Mutating an antibody Fv against CutA

The target is the divalent-cation tolerance protein CutA from a Gemmatimonadota bacterium.

Target sequence: MPIESRRSTAWWRRRQSPVPERSVRIVFVSGPDAETLQSMGRVLVEEGLAACVNVFPGITSVYRWEGETRVEPECMAMIKTTEGCVQAVRLRVADLHPYDVPEFVAVKVAEGSPAYLRWVRESVTDGSGDGEA

Starting Fv, with heavy chain (HC) and light chain (LC) each numbered sequentially: VH: DVQLQESGPSLVKPSQTLSLTCSVTGDSIENKMWSWIRKFPGNRLEYMGYVTFTDYKRYNPSLKSRISITRDTSKNQYYLDLNSVTTEDTATYYCANSKGRYWGQGTLVTVSA VL: DIVLTQSPATLSVTPGNSVSLSCRASQSVLKALHWYQQKSHESPRLLIKFTSYLASGIPSRFSGSGSGTDFTLSINSVETEDFGMYFCQQSDRSPYTFGGGTKLEIK

A model of the two together, with the target as the first chain:
Amino acid sequence: MPIESRRSTAWWRRRQSPVPERSVRIVFVSGPDAETLQSMGRVLVEEGLAACVNVFPGITSVYRWEGETRVEPECMAMIKTTEGCVQAVRLRVADLHPYDVPEFVAVKVAEGSPAYLRWVRESVTDGSGDGEA
Amino acid sequence: DVQLQESGPSLVKPSQTLSLTCSVTGDSIENKMWSWIRKFPGNRLEYMGYVTFTDYKRYNPSLKSRISITRDTSKNQYYLDLNSVTTEDTATYYCANSKGRYWGQGTLVTVSA
Amino acid sequence: DIVLTQSPATLSVTPGNSVSLSCRASQSVLKALHWYQQKSHESPRLLIKFTSYLASGIPSRFSGSGSGTDFTLSINSVETEDFGMYFCQQSDRSPYTFGGGTKLEIK
């Protein structure tokens, strides 16, 4: 008799808090210019790793480096994805980003519109499948 | 040190399937992305497609339905299958990582009767 | 498909002089434009990624600039080891495409 331990079951979904792998995450990635982050965002969305990528064309980064306070103009990407895809997003960002070690910070979404959060979860896959041009 | 090596037949008859293997040493393919590129006579390069660590695949539409890129993480290899070849598929075939930093040496495949 | 047009097709230069190679895209590729060198009987070698970022191990005499549709690879003080083919490649939009190449040869 097959038991649903090898498959997702309705019992699991009904009895537990939201499945951790489907919890929505927002990932922040800085970059040198908006065009670079736009190209990155297209790839992430097309590959099913993100539901949406918002690109902020101007931020100011203030930080200490080598004993000095630095002030640099940059851009920021806000990536909407799921907990289960965060590691895939990180690896793909490392591949797509011009920096050797890009900023990559993920935060949990505590609350949101149920319809919007559902849309995020439904728009993201595990990244598998054949893409079509 | 990462190294890639293409292997497979150097001669394939028209209508057959061209099958190539890329063997990777010095790193695991499990968490990386891998590509196939070919160079035709006359120095024209064509990006054939790639496979990601989640088995997401993207193929050049010019090769649609004829191309398959697969991987076997237990052997640290990934593969190219190109079906129904013609003489127009004669080229040097390269495997490469998706960033383009590491390339195999290339293997010339001639499609001829 | 995005067509990348490289010019000139052949560029003859005396070692020690500087050169610029052009790559023009049929539509914007933003900054997702990369440059490769390929010498006879060798595999392509990445020189510049994302328009202007020097790849690891590439001499600083190589530089890149541009955005959108017009891109330039510059080689300051060409050395004899620099002769060969140069290709641009875009990764903004599938399918990724290469330019037709510029042959850099000794004058």

All structures and outcomes here are computed predictions, and none has been confirmed by experiment.

1. The first design carries HC Y56F. The tyrosine hydrogen-bonds to the backbone of target E46 and G127 and rests against E47, G127, S128 and G131. The predicted effect is positive, and this design becomes the baseline. The phenylalanine gives up those hydrogen bonds but lies along target E47 and the whole G127 to G131 stretch, which suggests that covering this glycine-rich loop matters more than the hydroxyl does.

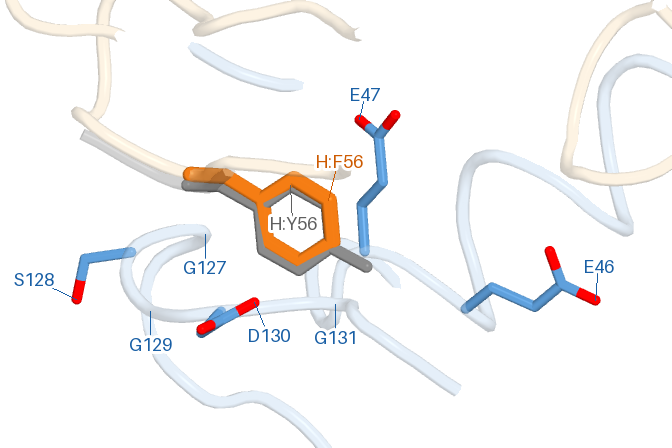
HC Y56F beside target E46, E47 and G127 to G131, with the old side chain gray, the new one orange and target residues blue. Only one of the repeated predictions is pictured each time, with dashes for its possible hydrogen bonds; only those that persist from model to model count as bonds in the text.

2. Next come LC L30F and LC A32V. The leucine contacts target E35 and Q38, while the alanine only grazes target S39. The design ranks better, and both mutations are kept. LC F30 rests on target E35, LC V32 still only grazes S39, and LC F50 now reaches target T36, although the HC loses contact with target G127. Larger side chains may fill this region more snugly, but neither mutation can be credited alone.

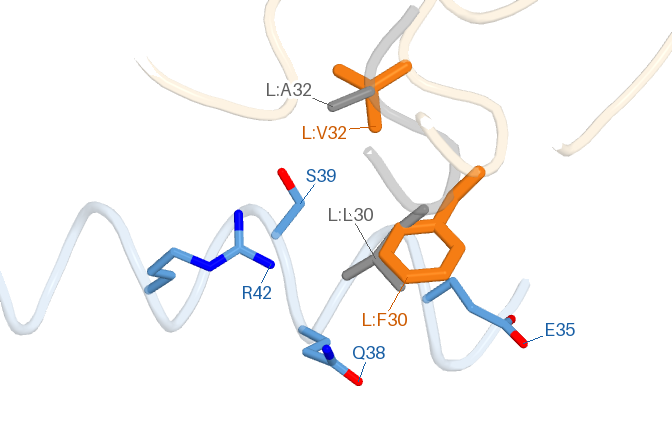
LC L30F and LC A32V with target E35, Q38, S39 and R42.

3. HC N31F replaces an asparagine lying against target L91, and LC R93A removes a positive charge near target R42. Together they are predicted to weaken binding, so the baseline stands. HC F31 still contacts L91, and LC A93 has no lasting target contact. Relieving charge repulsion would ordinarily be favorable, so the contacts do not explain this result.

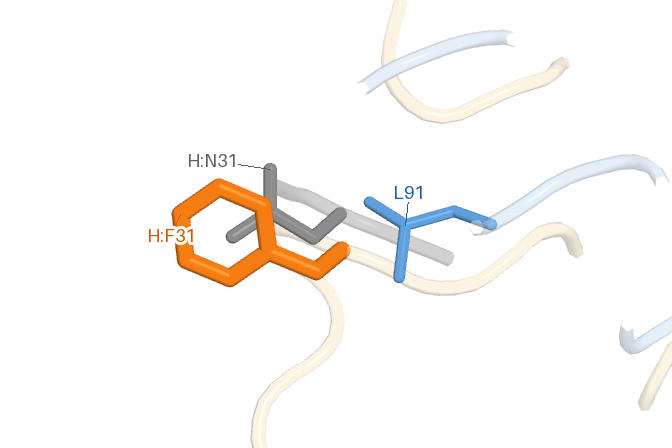
HC N31F with target L91.

4. This design combines HC S98A, LC Y53F and LC D92H. The serine hydrogen-bonds to target D95, and the tyrosine lies on target P98 and Y99. The aspartate hydrogen-bonds to target S39 and holds R42 through a salt bridge and a backbone hydrogen bond. The combination is expected to help and is carried forward. HC A98 rests against D95, LC F53 adds target P32, and LC H92 hydrogen-bonds to S39 and R42. A less polar ring may suit the prolines, though the individual effects cannot be separated.

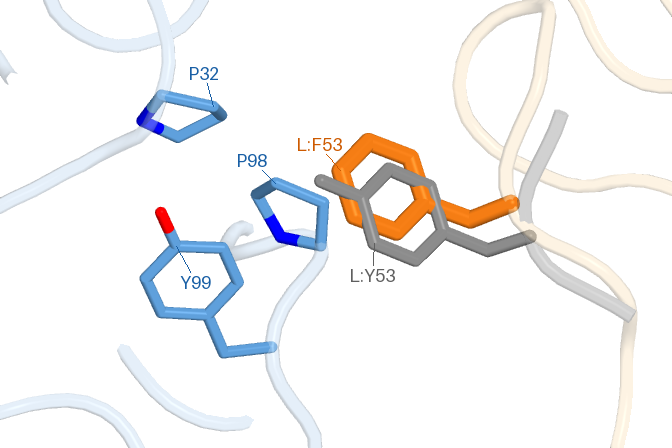
LC Y53F with target P32, P98 and Y99.

5. The mutations here are HC D55N, HC R58L and LC F50L. The aspartate brushes target S128 and G129, the arginine forms a salt bridge with target E46, and the phenylalanine sits against target T36, L96, H97 and P98. The design ranks far worse and is dropped. HC N55 stays peripheral, HC L58 cannot form the salt bridge, and LC L50 reaches only P98. The lost charge pair and the lost aromatic packing are both plausible causes.

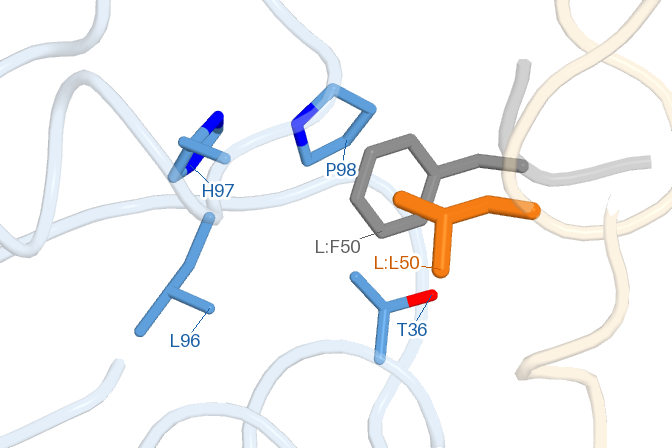
LC F50L with target T36, L96, H97 and P98.

6. HC F56Y and LC K31R now accompany LC F50L. In the baseline, HC F56 covers target E47 and S128 to G131, LC K31 skims target D33, E35 and T36, and LC F50 lies on target T36 and L96 to P98. The predicted effect is strongly negative, and none of the mutations is kept. The Fv cannot be placed reliably on the target, so its new contacts are unknown. Suspicion falls on LC F50L, shared with design 5, although it is not isolated.

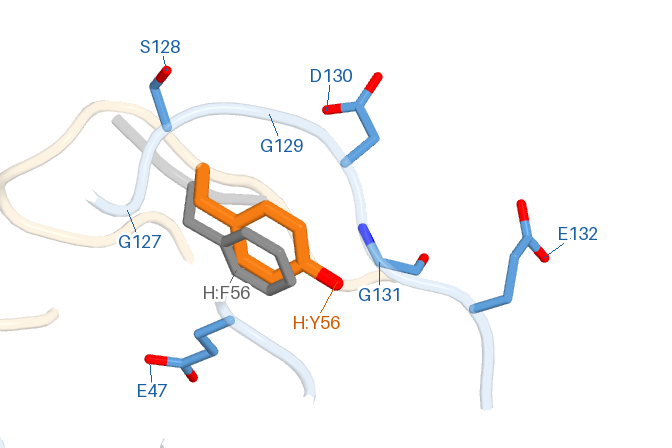
HC F56Y, laid onto the earlier design's pose, with target E47 and G127 to E132.

7. HC M33S, made alone, shortens a side chain that leans on target R92. It is predicted to strengthen binding and joins the baseline. The serine hydrogen-bonds to target D95, while HC A98 loses its contact with that residue. A small side chain may simply fit better than methionine beside these charged helix residues, so the new bond need not be the cause.

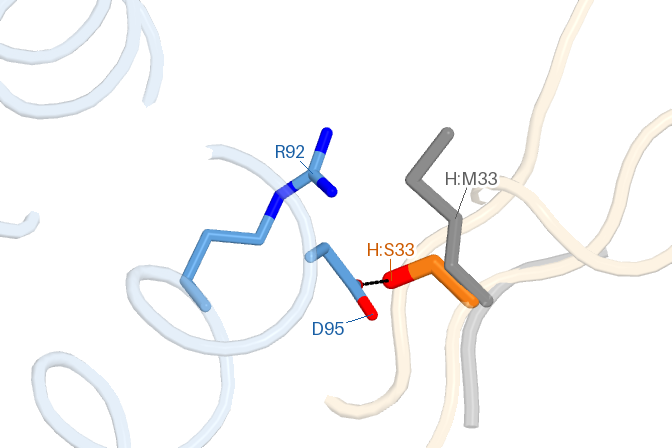
HC M33S with target R92 and D95.

8. HC Y59F is paired with LC F50G. The tyrosine makes only glancing contact with target A133, and the phenylalanine rests on target T36 and L96 to P98. The pair is expected to hurt badly, and design 7 remains the baseline. Neither new residue holds a contact with the target, and HC T54 and HC F56 lose some of their hold on the target G127 to G129 stretch. Every design that removes the LC F50 ring has fallen sharply, which points to that ring as an anchor.

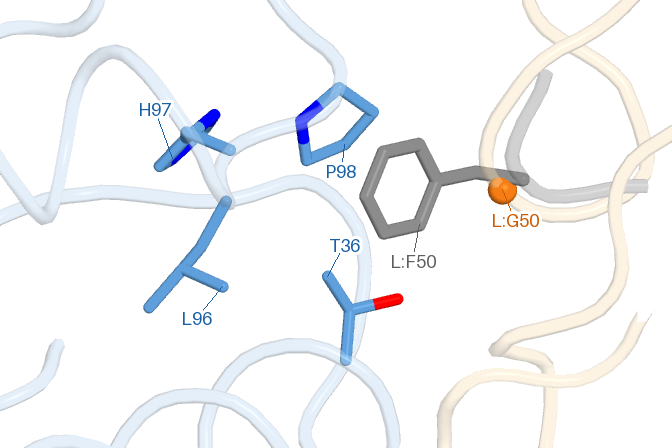
LC F50G with target T36, L96, H97 and P98.

9. This design makes HC R58K, LC V29A and LC R93L. HC R58 forms a salt bridge with target E46, LC V29 has no persistent target contact, and LC R93 sits near the like-charged target R42. It ranks better and becomes the baseline. HC K58 keeps the bridge and also touches target G131, LC A29 stays out of the interface, and LC L93 lies against R42. Trading repulsion for packing, which alanine did not provide in design 3, may contribute, but the gain belongs to the set.

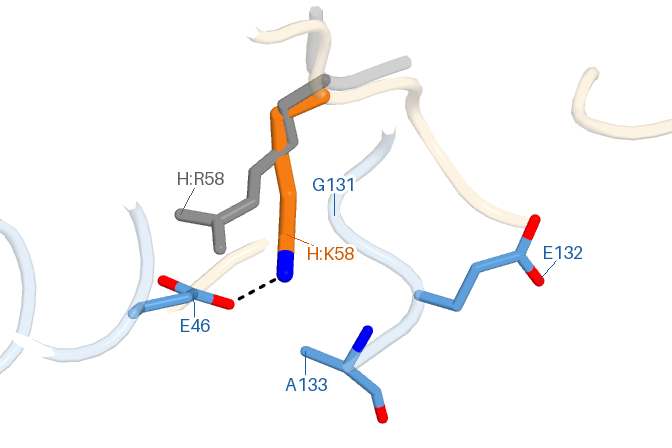
HC R58K with target E46, G131, E132 and A133.

10. HC F56L and LC L93D are tried together. The phenylalanine spans target E46, E47 and S128 to G131, and the leucine contacts target R42. Binding is predicted to weaken, so both are discarded. LC D93 gains a salt bridge with R42, but HC L56 touches only E47, and HC Y50 and HC T54 lose their hydrogen bonds to target E47 and G127, respectively. The lost coverage of the target loop probably outweighs any benefit of the new charge pair.

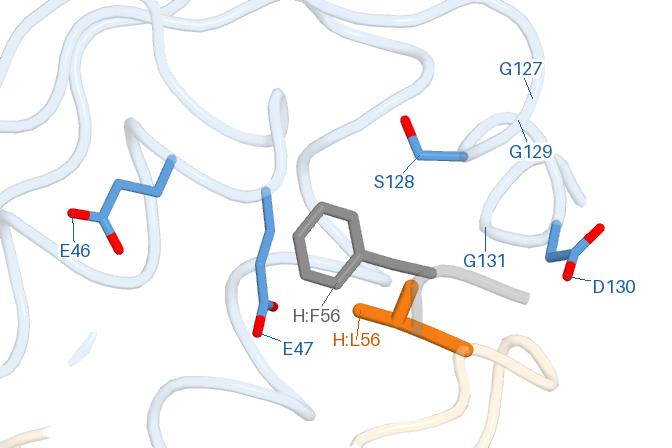
HC F56L with target E46, E47 and G127 to G131.

11. HC S33A removes the hydroxyl that hydrogen-bonds to target D95. The predicted effect is neutral, and serine stays. The alanine only brushes target R92 and D95, yet does about as well. This suggests that the gain in design 7 comes mainly from removing the bulk of methionine, with the hydrogen bond adding little.

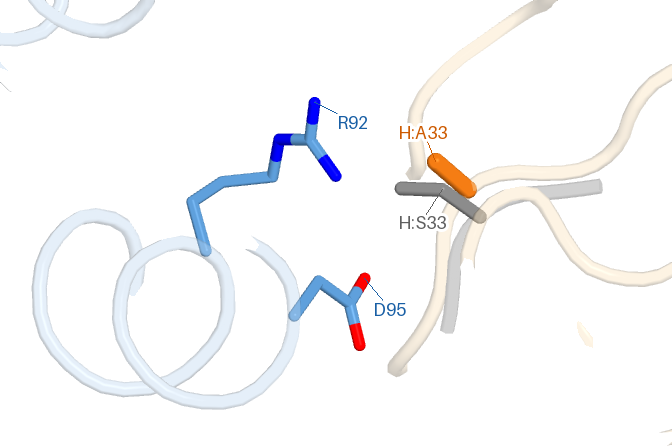
HC S33A with target R92 and D95.

12. LC K31R now appears alone, replacing a lysine in light contact with target D33, E35 and T36. The design ranks about level with the baseline and is not adopted. The arginine lies against D33 and forms a salt bridge with it, perhaps gaining no more than it costs to strip water from the charges. This mutation by itself is therefore unlikely to explain design 6.

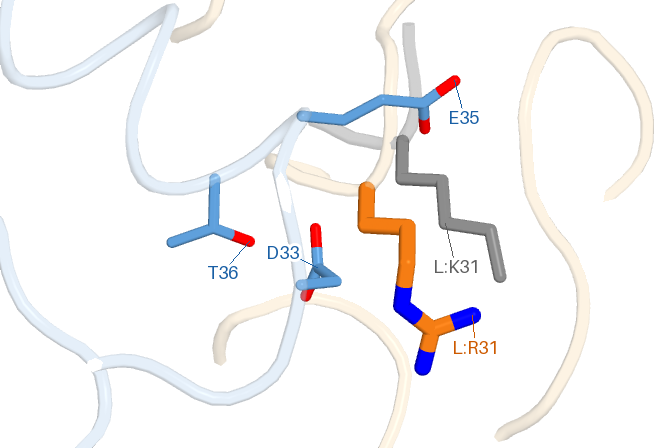
LC K31R with target D33, E35 and T36.

13. HC F56Y, HC K58H and HC K99Y are combined. The phenylalanine covers target E46, E47 and S128 to G131, HC K58 pairs with target E46 and touches G131, and HC K99 rests on target D95. Predicted binding is essentially unchanged, and the baseline holds. HC Y56 retains only E46 and E47, HC H58 has no stable contact, and HC Y99 still rests on D95. The contacts do not explain why these losses are tolerated, but neither phenylalanine at HC 56 nor the salt bridge appears indispensable.

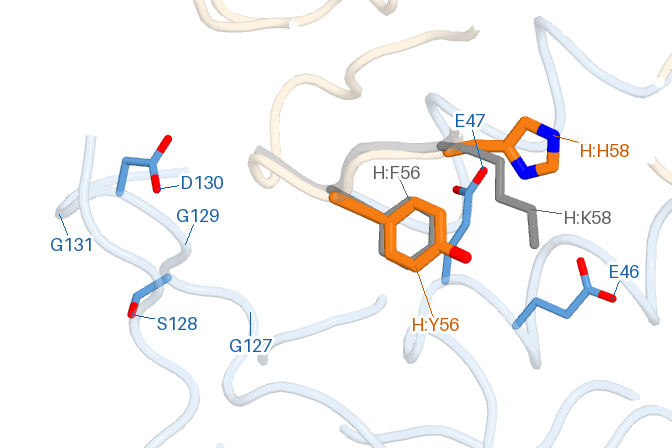
HC F56Y and HC K58H with target E46, E47 and G127 to G131.

14. HC N31D puts a negative charge on a side chain that lies against target L91. It is expected neither to help nor to hurt, and asparagine is retained. The aspartate only grazes L91, while HC S33 gains a hydrogen bond to target R92. Close packing on L91 from this position seems to matter little.

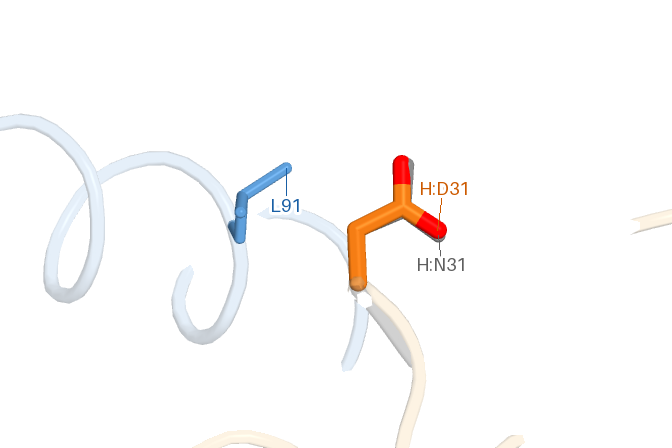
HC N31D with target L91.

The best design overall is design 9, which ranks far better than the starting Fv and has a confidently predicted interface. It carries HC M33S, Y56F, R58K and S98A, with LC V29A, L30F, A32V, Y53F, D92H and R93L.

Final sequence: VH: DVQLQESGPSLVKPSQTLSLTCSVTGDSIENKSWSWIRKFPGNRLEYMGYVTFTDFKKYNPSLKSRISITRDTSKNQYYLDLNSVTTEDTATYYCANAKGRYWGQGTLVTVSA VL: DIVLTQSPATLSVTPGNSVSLSCRASQSAFKVLHWYQQKSHESPRLLIKFTSFLASGIPSRFSGSGSGTDFTLSINSVETEDFGMYFCQQSHLSPYTFGGGTKLEIK

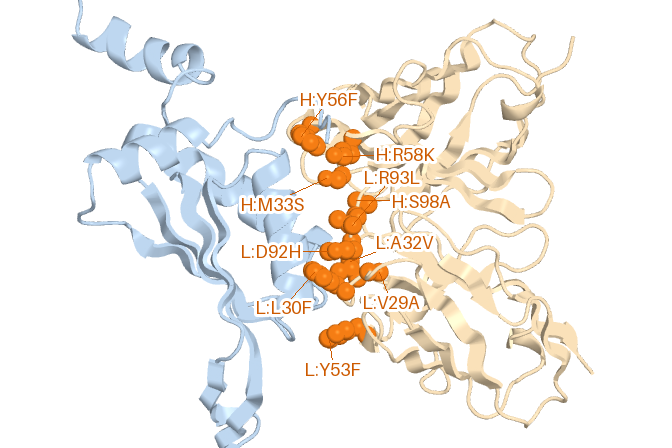
The whole final complex, with the target pale blue, the binder pale orange and side chains that differ from the start as orange spheres.

Against CutA, the predictions favor aromatic rings at two main sites. One is phenylalanine at LC 50, against target T36 and L96 to P98. The other is HC 56, against target E46, E47 and the S128 to G131 loop, where phenylalanine outranks tyrosine in the only direct comparison. They also favor a small residue, serine or alanine, at HC 33 beside target R92 and D95.

Other preferences rest on grouped mutations: phenylalanine at LC 30 and LC 53, histidine at LC 92 bonding to target S39, leucine at LC 93 against target R42, and lysine at HC 58 facing target E46. HC Y50, F53, T54 and K57 and LC K49 also support the modelled interface but are untested.

The predictions argue most strongly against shrinking LC F50. Leucine at HC 56 or HC 58, phenylalanine at HC 31, and alanine or aspartate at LC 93 also occur only in designs that rank worse, though never alone. Designs that add a salt bridge to target D33 or R42 show no predicted gain, so steric fit looks like a better guide here than extra charge pairs.